Stepwise mutation of a nanobody against a bacterial TRAM domain-containing protein

The target is a bacterial TRAM domain-containing protein with the sequence: MSSNSRPTFTTAQVTLTNQDEWYPLPDIKVGEGCEVVIKSKTGNTGEINVAHDDDDSKNGPFILDNPGDSLSLRIKNTTQIVVSSSVAGQVVEIITEK

The starting nanobody, numbered sequentially rather than by an antibody scheme, is: QLQLQESGPGLVKPSETLSLTCTVSGMSVNSRLTAWGWIRQPPGKGLEWIGHINYKGSTYYNPSLENRVTISVDTSKNQFSLKLSSVTAADTAVYYCARGGSWEISPNHRGQGTLVTVSS

Predicted starting complex, target first:
Amino acid sequence: MSSNSRPTFTTAQVTLTNQDEWYPLPDIKVGEGCEVVIKSKTGNTGEINVAHDDDDSKNGPFILDNPGDSLSLRIKNTTQIVVSSSVAGQVVEIITEK
Amino acid sequence: QLQLQESGPGLVKPSETLSLTCTVSGMSVNSRLTAWGWIRQPPGKGLEWIGHINYKGSTYYNPSLENRVTISVDTSKNQFSLKLSSVTAADTAVYYCARGGSWEISPNHRGQGTLVTVSS
Repeated sequence: MSSNSRPTFTTAQVTLTNQDEWYPLPDIKVGEGCEVVIKSKTGNTGEINVAHDDDDSKNGPFILDNPGDSLSLRIKNTTQIVVSSSVAGQVVEIITEK
Repeated sequence: QLQLQESGPGLVKPSETLSLTCTVSGMSVNSRLTAWGWIRQPPGKGLEWIGHINYKGSTYYNPSLENRVTISVDTSKNQFSLKLSSVTAADTAVYYCARGGSWEISPNHRGQGTLVTVSS
């Protein structure tokens, strides 16, 4: 039986059922030194707003304007990332290495 | 679509407690980065912020209303409420419930308002 020391990865999705509501990302294990990648699903029609769960700034969220847009974050607790859309039913796709 | 609807008595006697409820439709009252609040407009005056409660349960009140205000959330009914104790005629106003958040309190996310008159 061979041992593989290369990292693996996990995918997940979150559906933004209600418009203007903030949803946390699922709790996904992120490997040491790894990033989580968040992508607007290509079937979406609205924007994806991305923020930290604890954000009290006046600058507003980071916005994935178009389907297929993505960003990478180095964060261990993925539930601190919250997402919303002005359009109901949008989907956020997530991938991370373990 | 977010909708907010105020409900409660339109007439309250002096020294009694004004009690209003806001029913939230189209999103969860528990939504993160969200605050729920009350504003009022006395006759002939501008809007006055009363207070709000955020999704973590922290409350913030207008200091001019002292310790007379309580705002609470009922998650099972998707509602939040206002209690304003020891009312006087100065508390006569149109009361609005409203949504706020980390980036902005939006006047476009409020109910239609309900007139509460404090009178014998």

All structures and binding effects described here are computed, not measured.

The first step makes G26N in CDR1 of the starting design, which serves as the initial template. G26 only grazes target N18 and Q19. Prediction places G26N below the template, and it is set aside. The variant cannot be positioned reliably on the target, and the faint contacts of the glycine do not explain the loss.

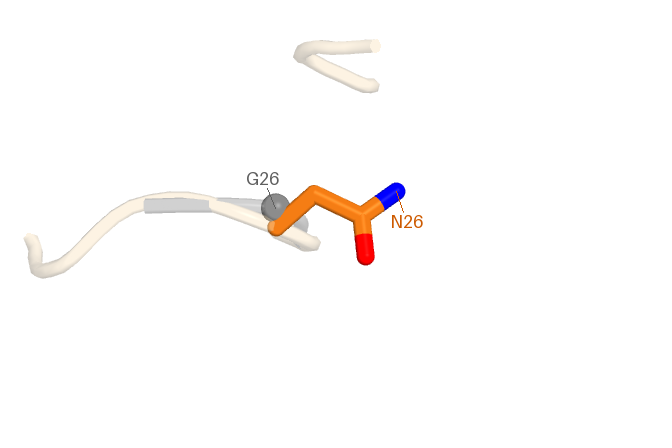
G26N overlaid on the template's pose, with the old side chain gray and the new one orange; target residues, blue in the close-ups, are too distant to be drawn here. Throughout, dashed lines are the polar contacts of just the one model drawn; a bond that most other predictions lack is treated as absent in the text.

K56Y replaces a CDR2 lysine that forms a salt bridge with target D54. With this mutation, the predicted hold on the target loosens, so K56 stays. No dependable model of the complex emerges, but a neutral tyrosine cannot pair charges with the aspartate, which is the likely cost.

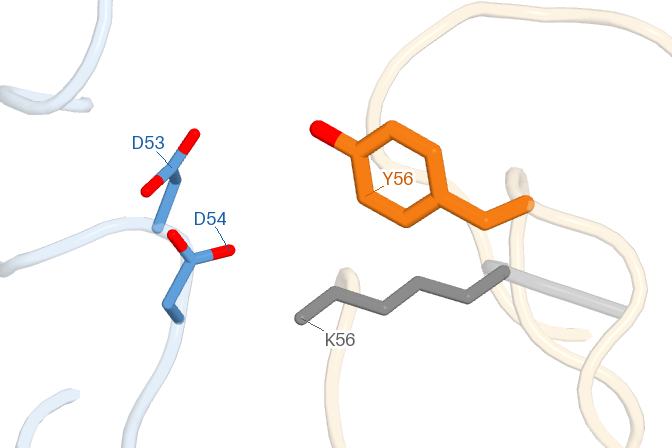
K56Y with target D53 and D54.

G26D returns to the glycine at the fringe of target N18 and Q19. Binding is computed to be weaker, and the template is unchanged. The placement of the aspartate is uncertain, although an added negative charge may be unwelcome near a target loop that carries D20 and E21.

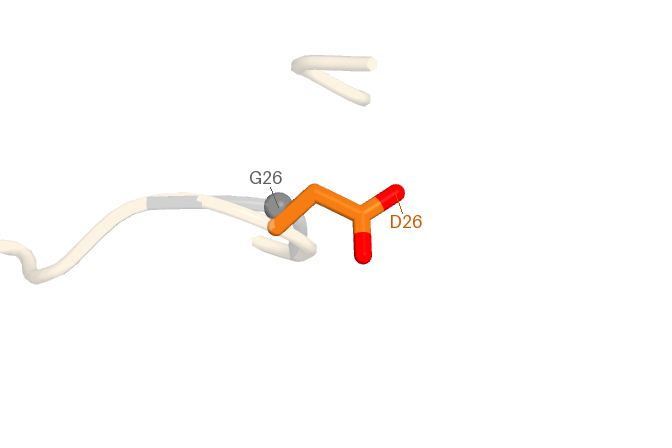
G26D overlaid on the template's pose, with no target residue near enough to be drawn.

The binder is next changed by S102N in CDR3, where the serine makes only glancing contact with target D55. Predicted binding improves, and this variant becomes the template. N102 forms a hydrogen bond to the backbone of target D55, probably because its longer amide side chain spans a gap that the serine hydroxyl does not.

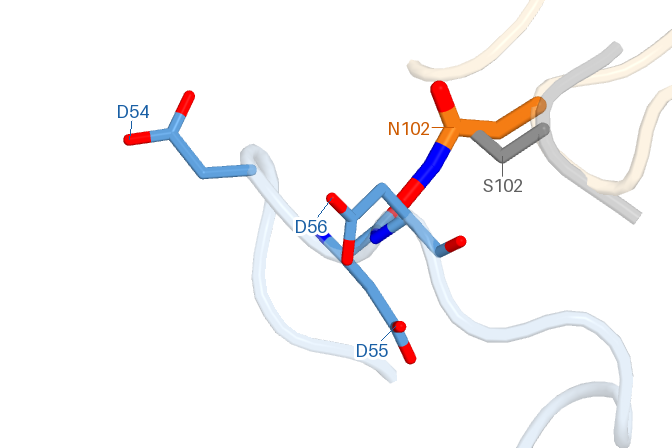
S102N with target D54, D55 and D56.

W103R alters the neighbouring CDR3 tryptophan, which rests against target W22, A51, G60 and P61. The calculation places it far below the template, and it is dropped. The variant has no reliable bound arrangement. A long, positively charged side chain plausibly suits this largely nonpolar patch poorly.

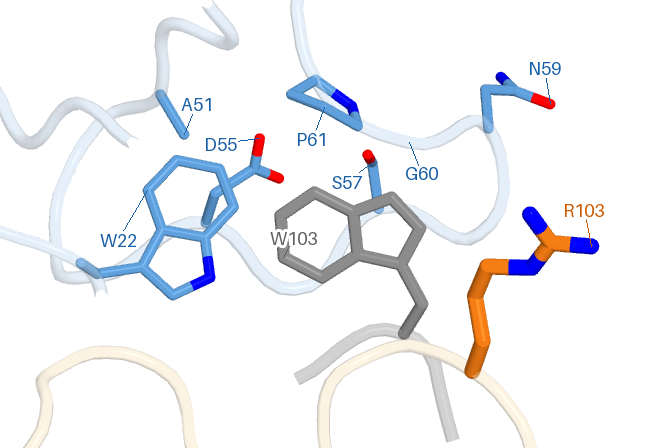
W103R overlaid on the template's pose, with target W22, A51, D55, G60 and P61 among the residues drawn.

R32I replaces a CDR1 arginine that lies against target P24 and V82 and forms a salt bridge with target D53. With isoleucine, the modelled grip loosens greatly, and R32 is retained. The new contacts cannot be assigned with confidence. Isoleucine is nonpolar like the stem of arginine, but presumably lacks the reach and charge that this site rewards.

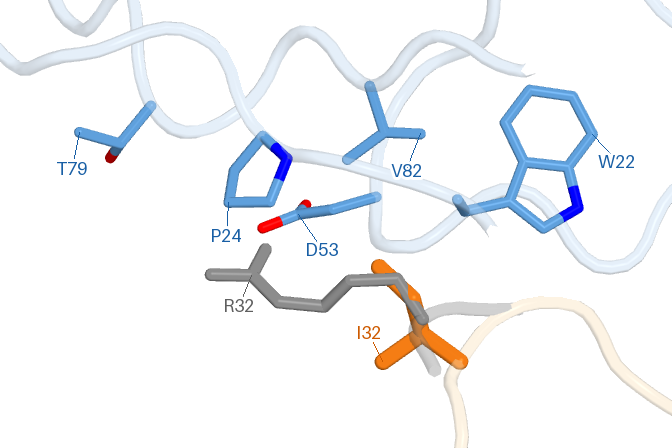
R32I with target W22, P24, D53, T79 and V82.

G26N+L33K combines two CDR1 mutations. G26 sits at the margin of target N18 and Q19, while L33 packs against target W22, D53 and V82. Computed binding is much tighter, and both mutations enter the template. N26 merely brushes target N18, whereas K33 keeps the packing partners of the leucine and adds hydrogen bonds to the target backbone at H52, D53 and D55. Nearby, binder M27 gains contact with target D20, and binder R32 now lies against target W22, with a hydrogen bond between their backbones.

Lysine seems suited to this site because its hydrocarbon stem can pack as leucine does, while its amino group donates hydrogen bonds to backbone carbonyls along an acidic stretch. Since G26N alone is unfavourable in the starting design, L33K is the likelier source of the gain, though it is not tested by itself.

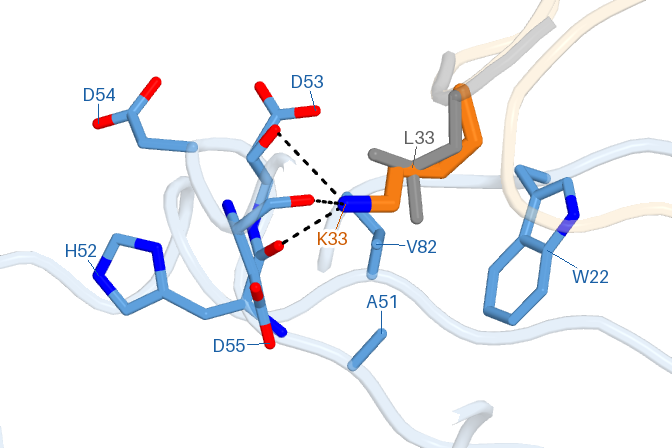
L33K with target W22, A51, H52, D53, D54, D55 and V82.

The binder is then changed by S31A+R32Y in CDR1. S31 touches target E21 and hydrogen-bonds to the backbone of target W22, while R32 engages target W22, P24, V82 and D53. A large impairment of predicted binding follows, and neither mutation is kept. A31 still touches E21 but has no hydroxyl for the hydrogen bond. Y32 packs against the same target residues as the arginine, without the salt bridge or the backbone bond. Packing apparently cannot replace these polar links, although the loss cannot be divided between the mutations.

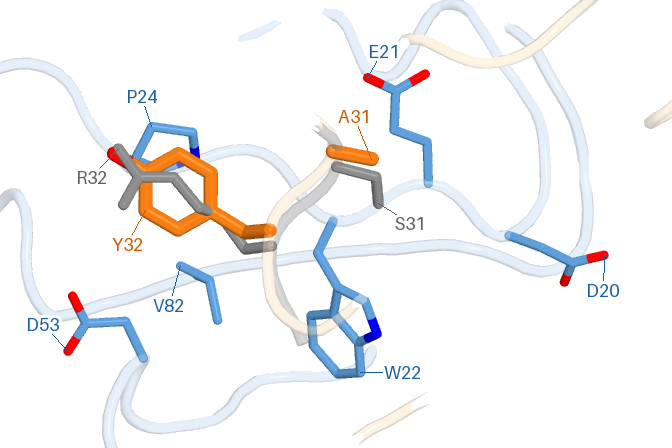
S31A+R32Y with target D20, E21, W22, P24, D53 and V82.

S28H+R32Y pairs the same arginine replacement with a mutation of CDR1 S28, whose backbone hydrogen-bonds to target E21. Prediction ranks the pair below the template, which stands. H28 preserves that bond and adds packing and a further hydrogen bond with E21. Y32 lies against target P24, D53 and V82 but loses the salt bridge and the links to target W22. The histidine may offset part of that cost, but its own effect is not isolated.

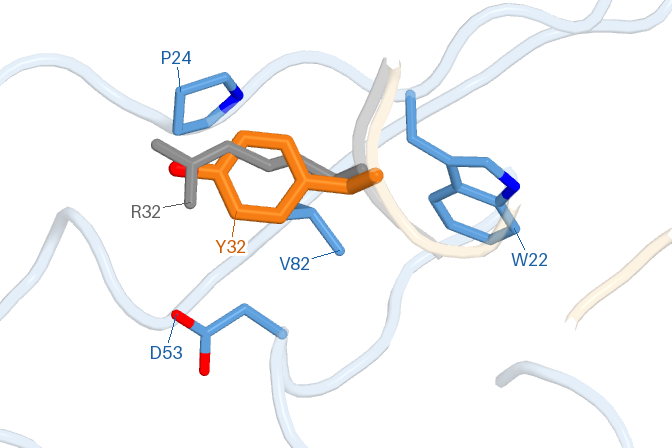
R32Y, from S28H+R32Y, with target W22, P24, D53 and V82.

R32Y+W103R again replaces the arginine paired with target D53, together with a tryptophan that now contacts target A51, D55, G60 and P61 and hydrogen-bonds to the target backbone at D55 and S57. With both mutations, the predicted hold slackens sharply, and the variant is discarded. Y32 retains packing without the polar bonds of the arginine, and R103 finds no stable partner on the target. Either change could contribute.

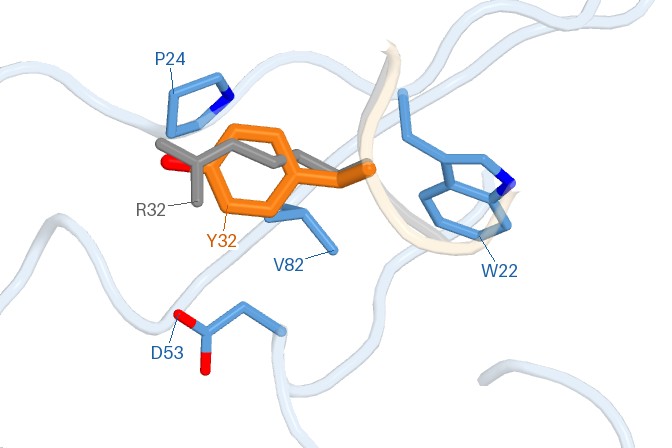
R32Y, from R32Y+W103R, with target W22, P24, D53 and V82.

R32S puts a small polar residue in place of the arginine that spans target W22, P24, V82 and D53. Much weaker binding is computed, and the template remains. The complex is not modelled with confidence, but serine is probably too short for the packing and has no charge to offer D53.

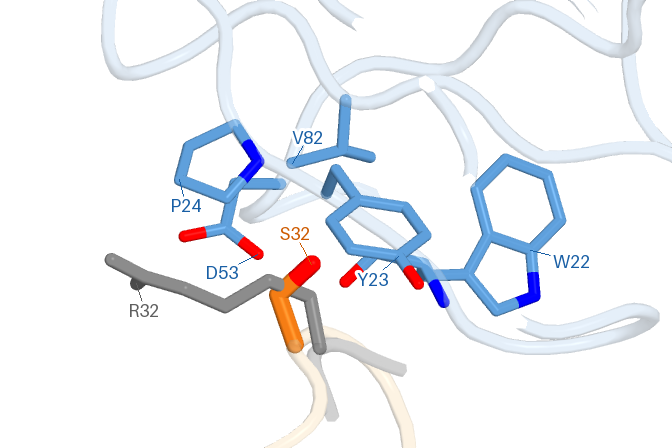
R32S overlaid on the template's pose, with target W22, Y23, P24, D53 and V82.

The next step applies S28D+S31F to the two serines that contact target E21, of which S31 also bonds to the backbone of target W22. Predicted binding suffers heavily, and both serines stay. No trustworthy pose is available. Repulsion between binder D28 and target E21, crowding by the phenyl ring and loss of the S31 hydroxyl are all possible causes.

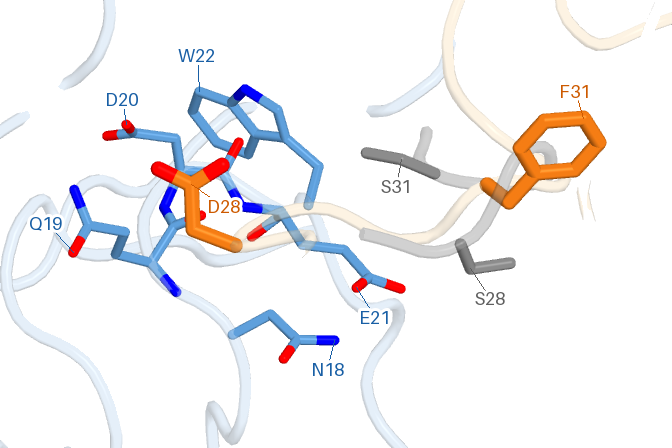
S28D+S31F overlaid on the template's pose, with target N18, Q19, D20, E21 and W22.

W103N replaces the tryptophan that lies on target A51, D55, G60 and P61 and bonds to the target backbone at D55 and S57. The calculation places this variant above the template, and it takes over that role. N103 only skims target D56, but binder N102 now forms a hydrogen bond with that aspartate. The smaller residue may let CDR3 settle more favourably against the acidic loop, though the contacts explain the gain only in part. The ring is evidently dispensable here, which suggests that the earlier W103R result owes something to the arginine itself.

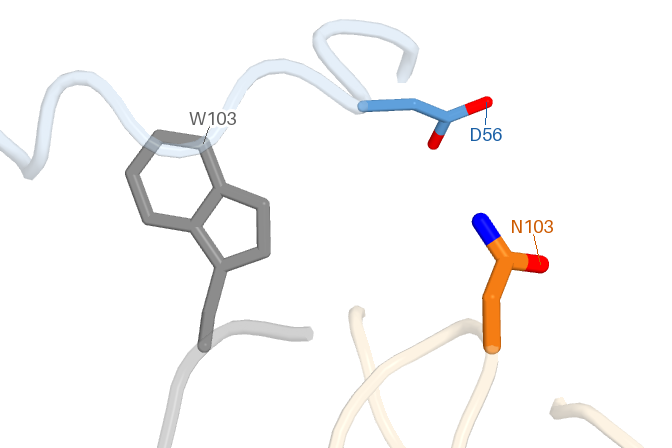
W103N with target D56, the previous binder overlaid on the new pose.

Y55H+N102R alters CDR2 and CDR3 together. Y55 packs against target D53 and hydrogen-bonds to its side chain and backbone, while N102 bonds to target D56. With this pair, the predicted hold is about unchanged, and the template is kept. H55 scarcely reaches D53, whereas R102 forms salt bridges with target D53, D54 and D56 and a hydrogen bond to the D53 backbone. New charge pairing may balance the lost tyrosine contacts, but neither mutation is examined alone.

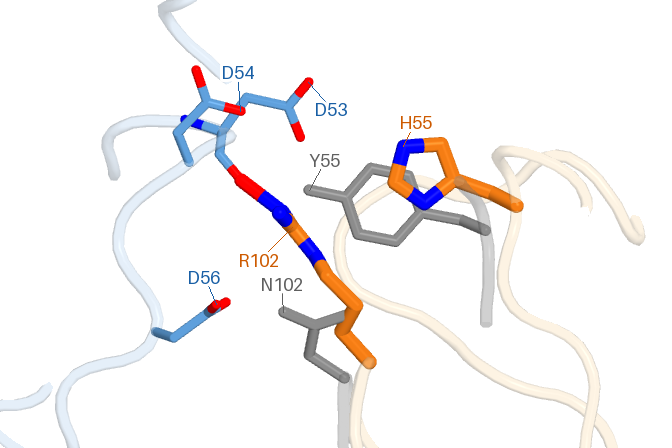
Y55H+N102R with target D53, D54 and D56.

R32Y is now made on its own, where the arginine packs against target W22, P24, D53 and V82, with a backbone bond to W22 and a salt bridge to D53. Computed binding is far weaker, and the mutation is rejected. This variant has no reliable pose, but the earlier Y32 models all lack those polar bonds, a likely cause here too. R32Y could therefore account for much of the loss in the pairs that contain it.

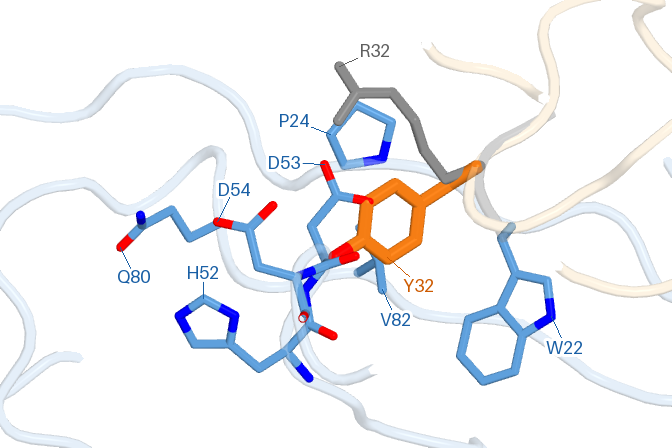
R32Y overlaid on the template's pose, with target W22, P24, H52, D53, D54, Q80 and V82.

The binder is changed by M27A, shortening a CDR1 methionine that rests on target D20 and E21. The predicted result is a large loss of binding, so M27 stays. A27 makes only marginal contact with target N18 and E21. Binder S31 trades its hydrogen bond to the backbone of target W22 for one to E21, and binder K33 loses contact with target A51. The methionine thus appears both to supply packing and to keep the rest of CDR1 in register.

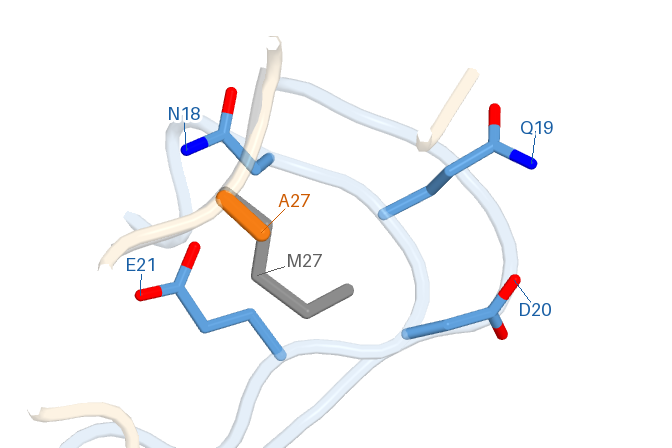
M27A with target N18, Q19, D20 and E21.

R32G removes the side chain that covers target W22, P24 and V82 and pairs with target D53. Prediction puts it far below the template, and it is not adopted. Its bound geometry is uncertain, but glycine offers neither side-chain packing nor charge and may also make CDR1 more flexible.

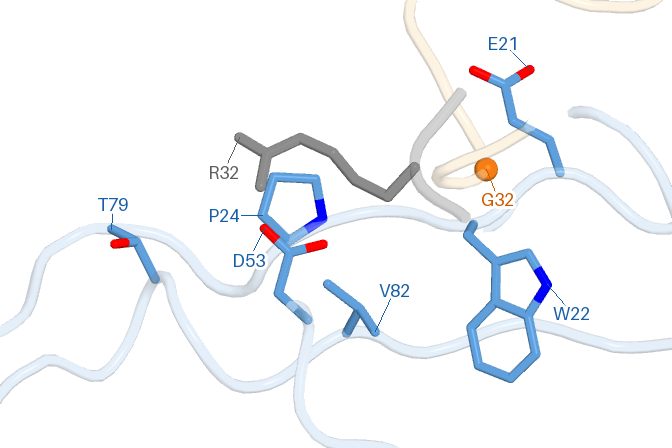
R32G overlaid on the template's pose, with target E21, W22, P24, D53, T79 and V82.

S28F places an aromatic ring on the residue whose backbone bonds to target E21. With it, the modelled hold loosens greatly, and S28 is retained. There is no confident structure to explain this. Histidine fits here in an earlier model, so size alone is a doubtful cause, and a wholly nonpolar ring may simply be a poor neighbour for the glutamate.

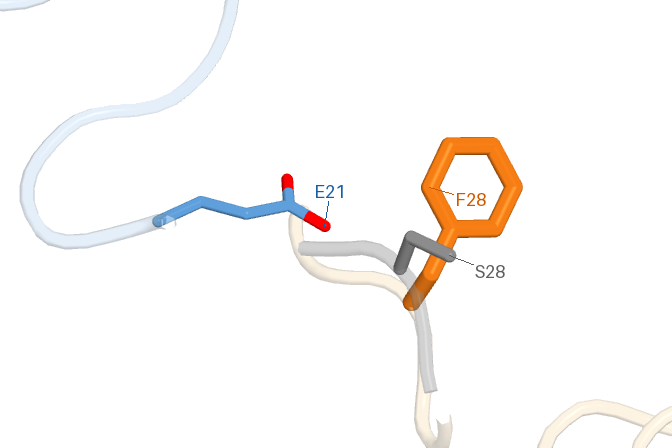
S28F with target E21.

The best design overall carries G26N+L33K+S102N+W103N. It is predicted to bind far better than the starting design, and its interface is modelled with confidence. Its sequence is: QLQLQESGPGLVKPSETLSLTCTVSNMSVNSRKTAWGWIRQPPGKGLEWIGHINYKGSTYYNPSLENRVTISVDTSKNQFSLKLSSVTAADTAVYYCARGGNNEISPNHRGQGTLVTVSS

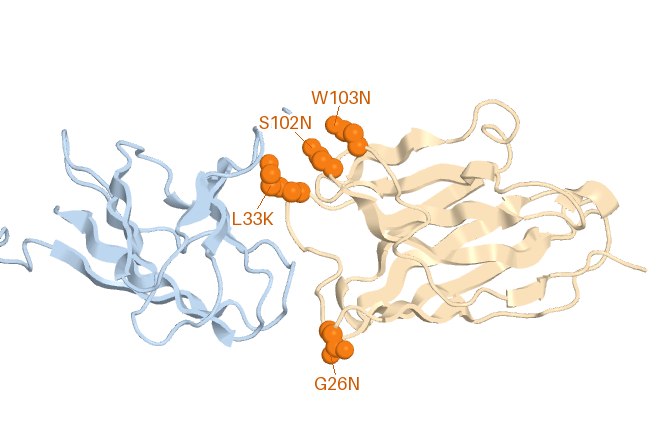
The whole final complex, with the target pale blue, the binder pale orange and the side chains that differ from the start as orange spheres.

The predictions favour a binder whose CDR1 carries the interface, using long side chains that both pack and make polar bonds. Binder R32 and K33 lay their stems against the target surface around W22 and V82, with R32 pairing with target D53 and K33 bonding to the target backbone at H52 and D55. Binder M27 supplies packing against target D20 and E21, while the small, polar S28 and S31 bond to target E21 and W22. Around this core, the acidic target loop favours hydrogen-bond donors and positive charge, with binder Y55, K56 and N102 meeting target D53, D54 and D56, respectively. At binder position 103, a modest neutral asparagine is preferred to tryptophan despite touching less of the target.

The predictions disfavour replacing binder R32 with isoleucine, tyrosine, serine or glycine, trimming M27 to alanine, and exchanging K56 for tyrosine. They also argue against phenylalanine at binder position 28, arginine at 103 and aspartate at 26, where the retained asparagine shows no benefit of its own. Positive charge appears useful against this acidic target where it can reach a carboxylate or a backbone carbonyl.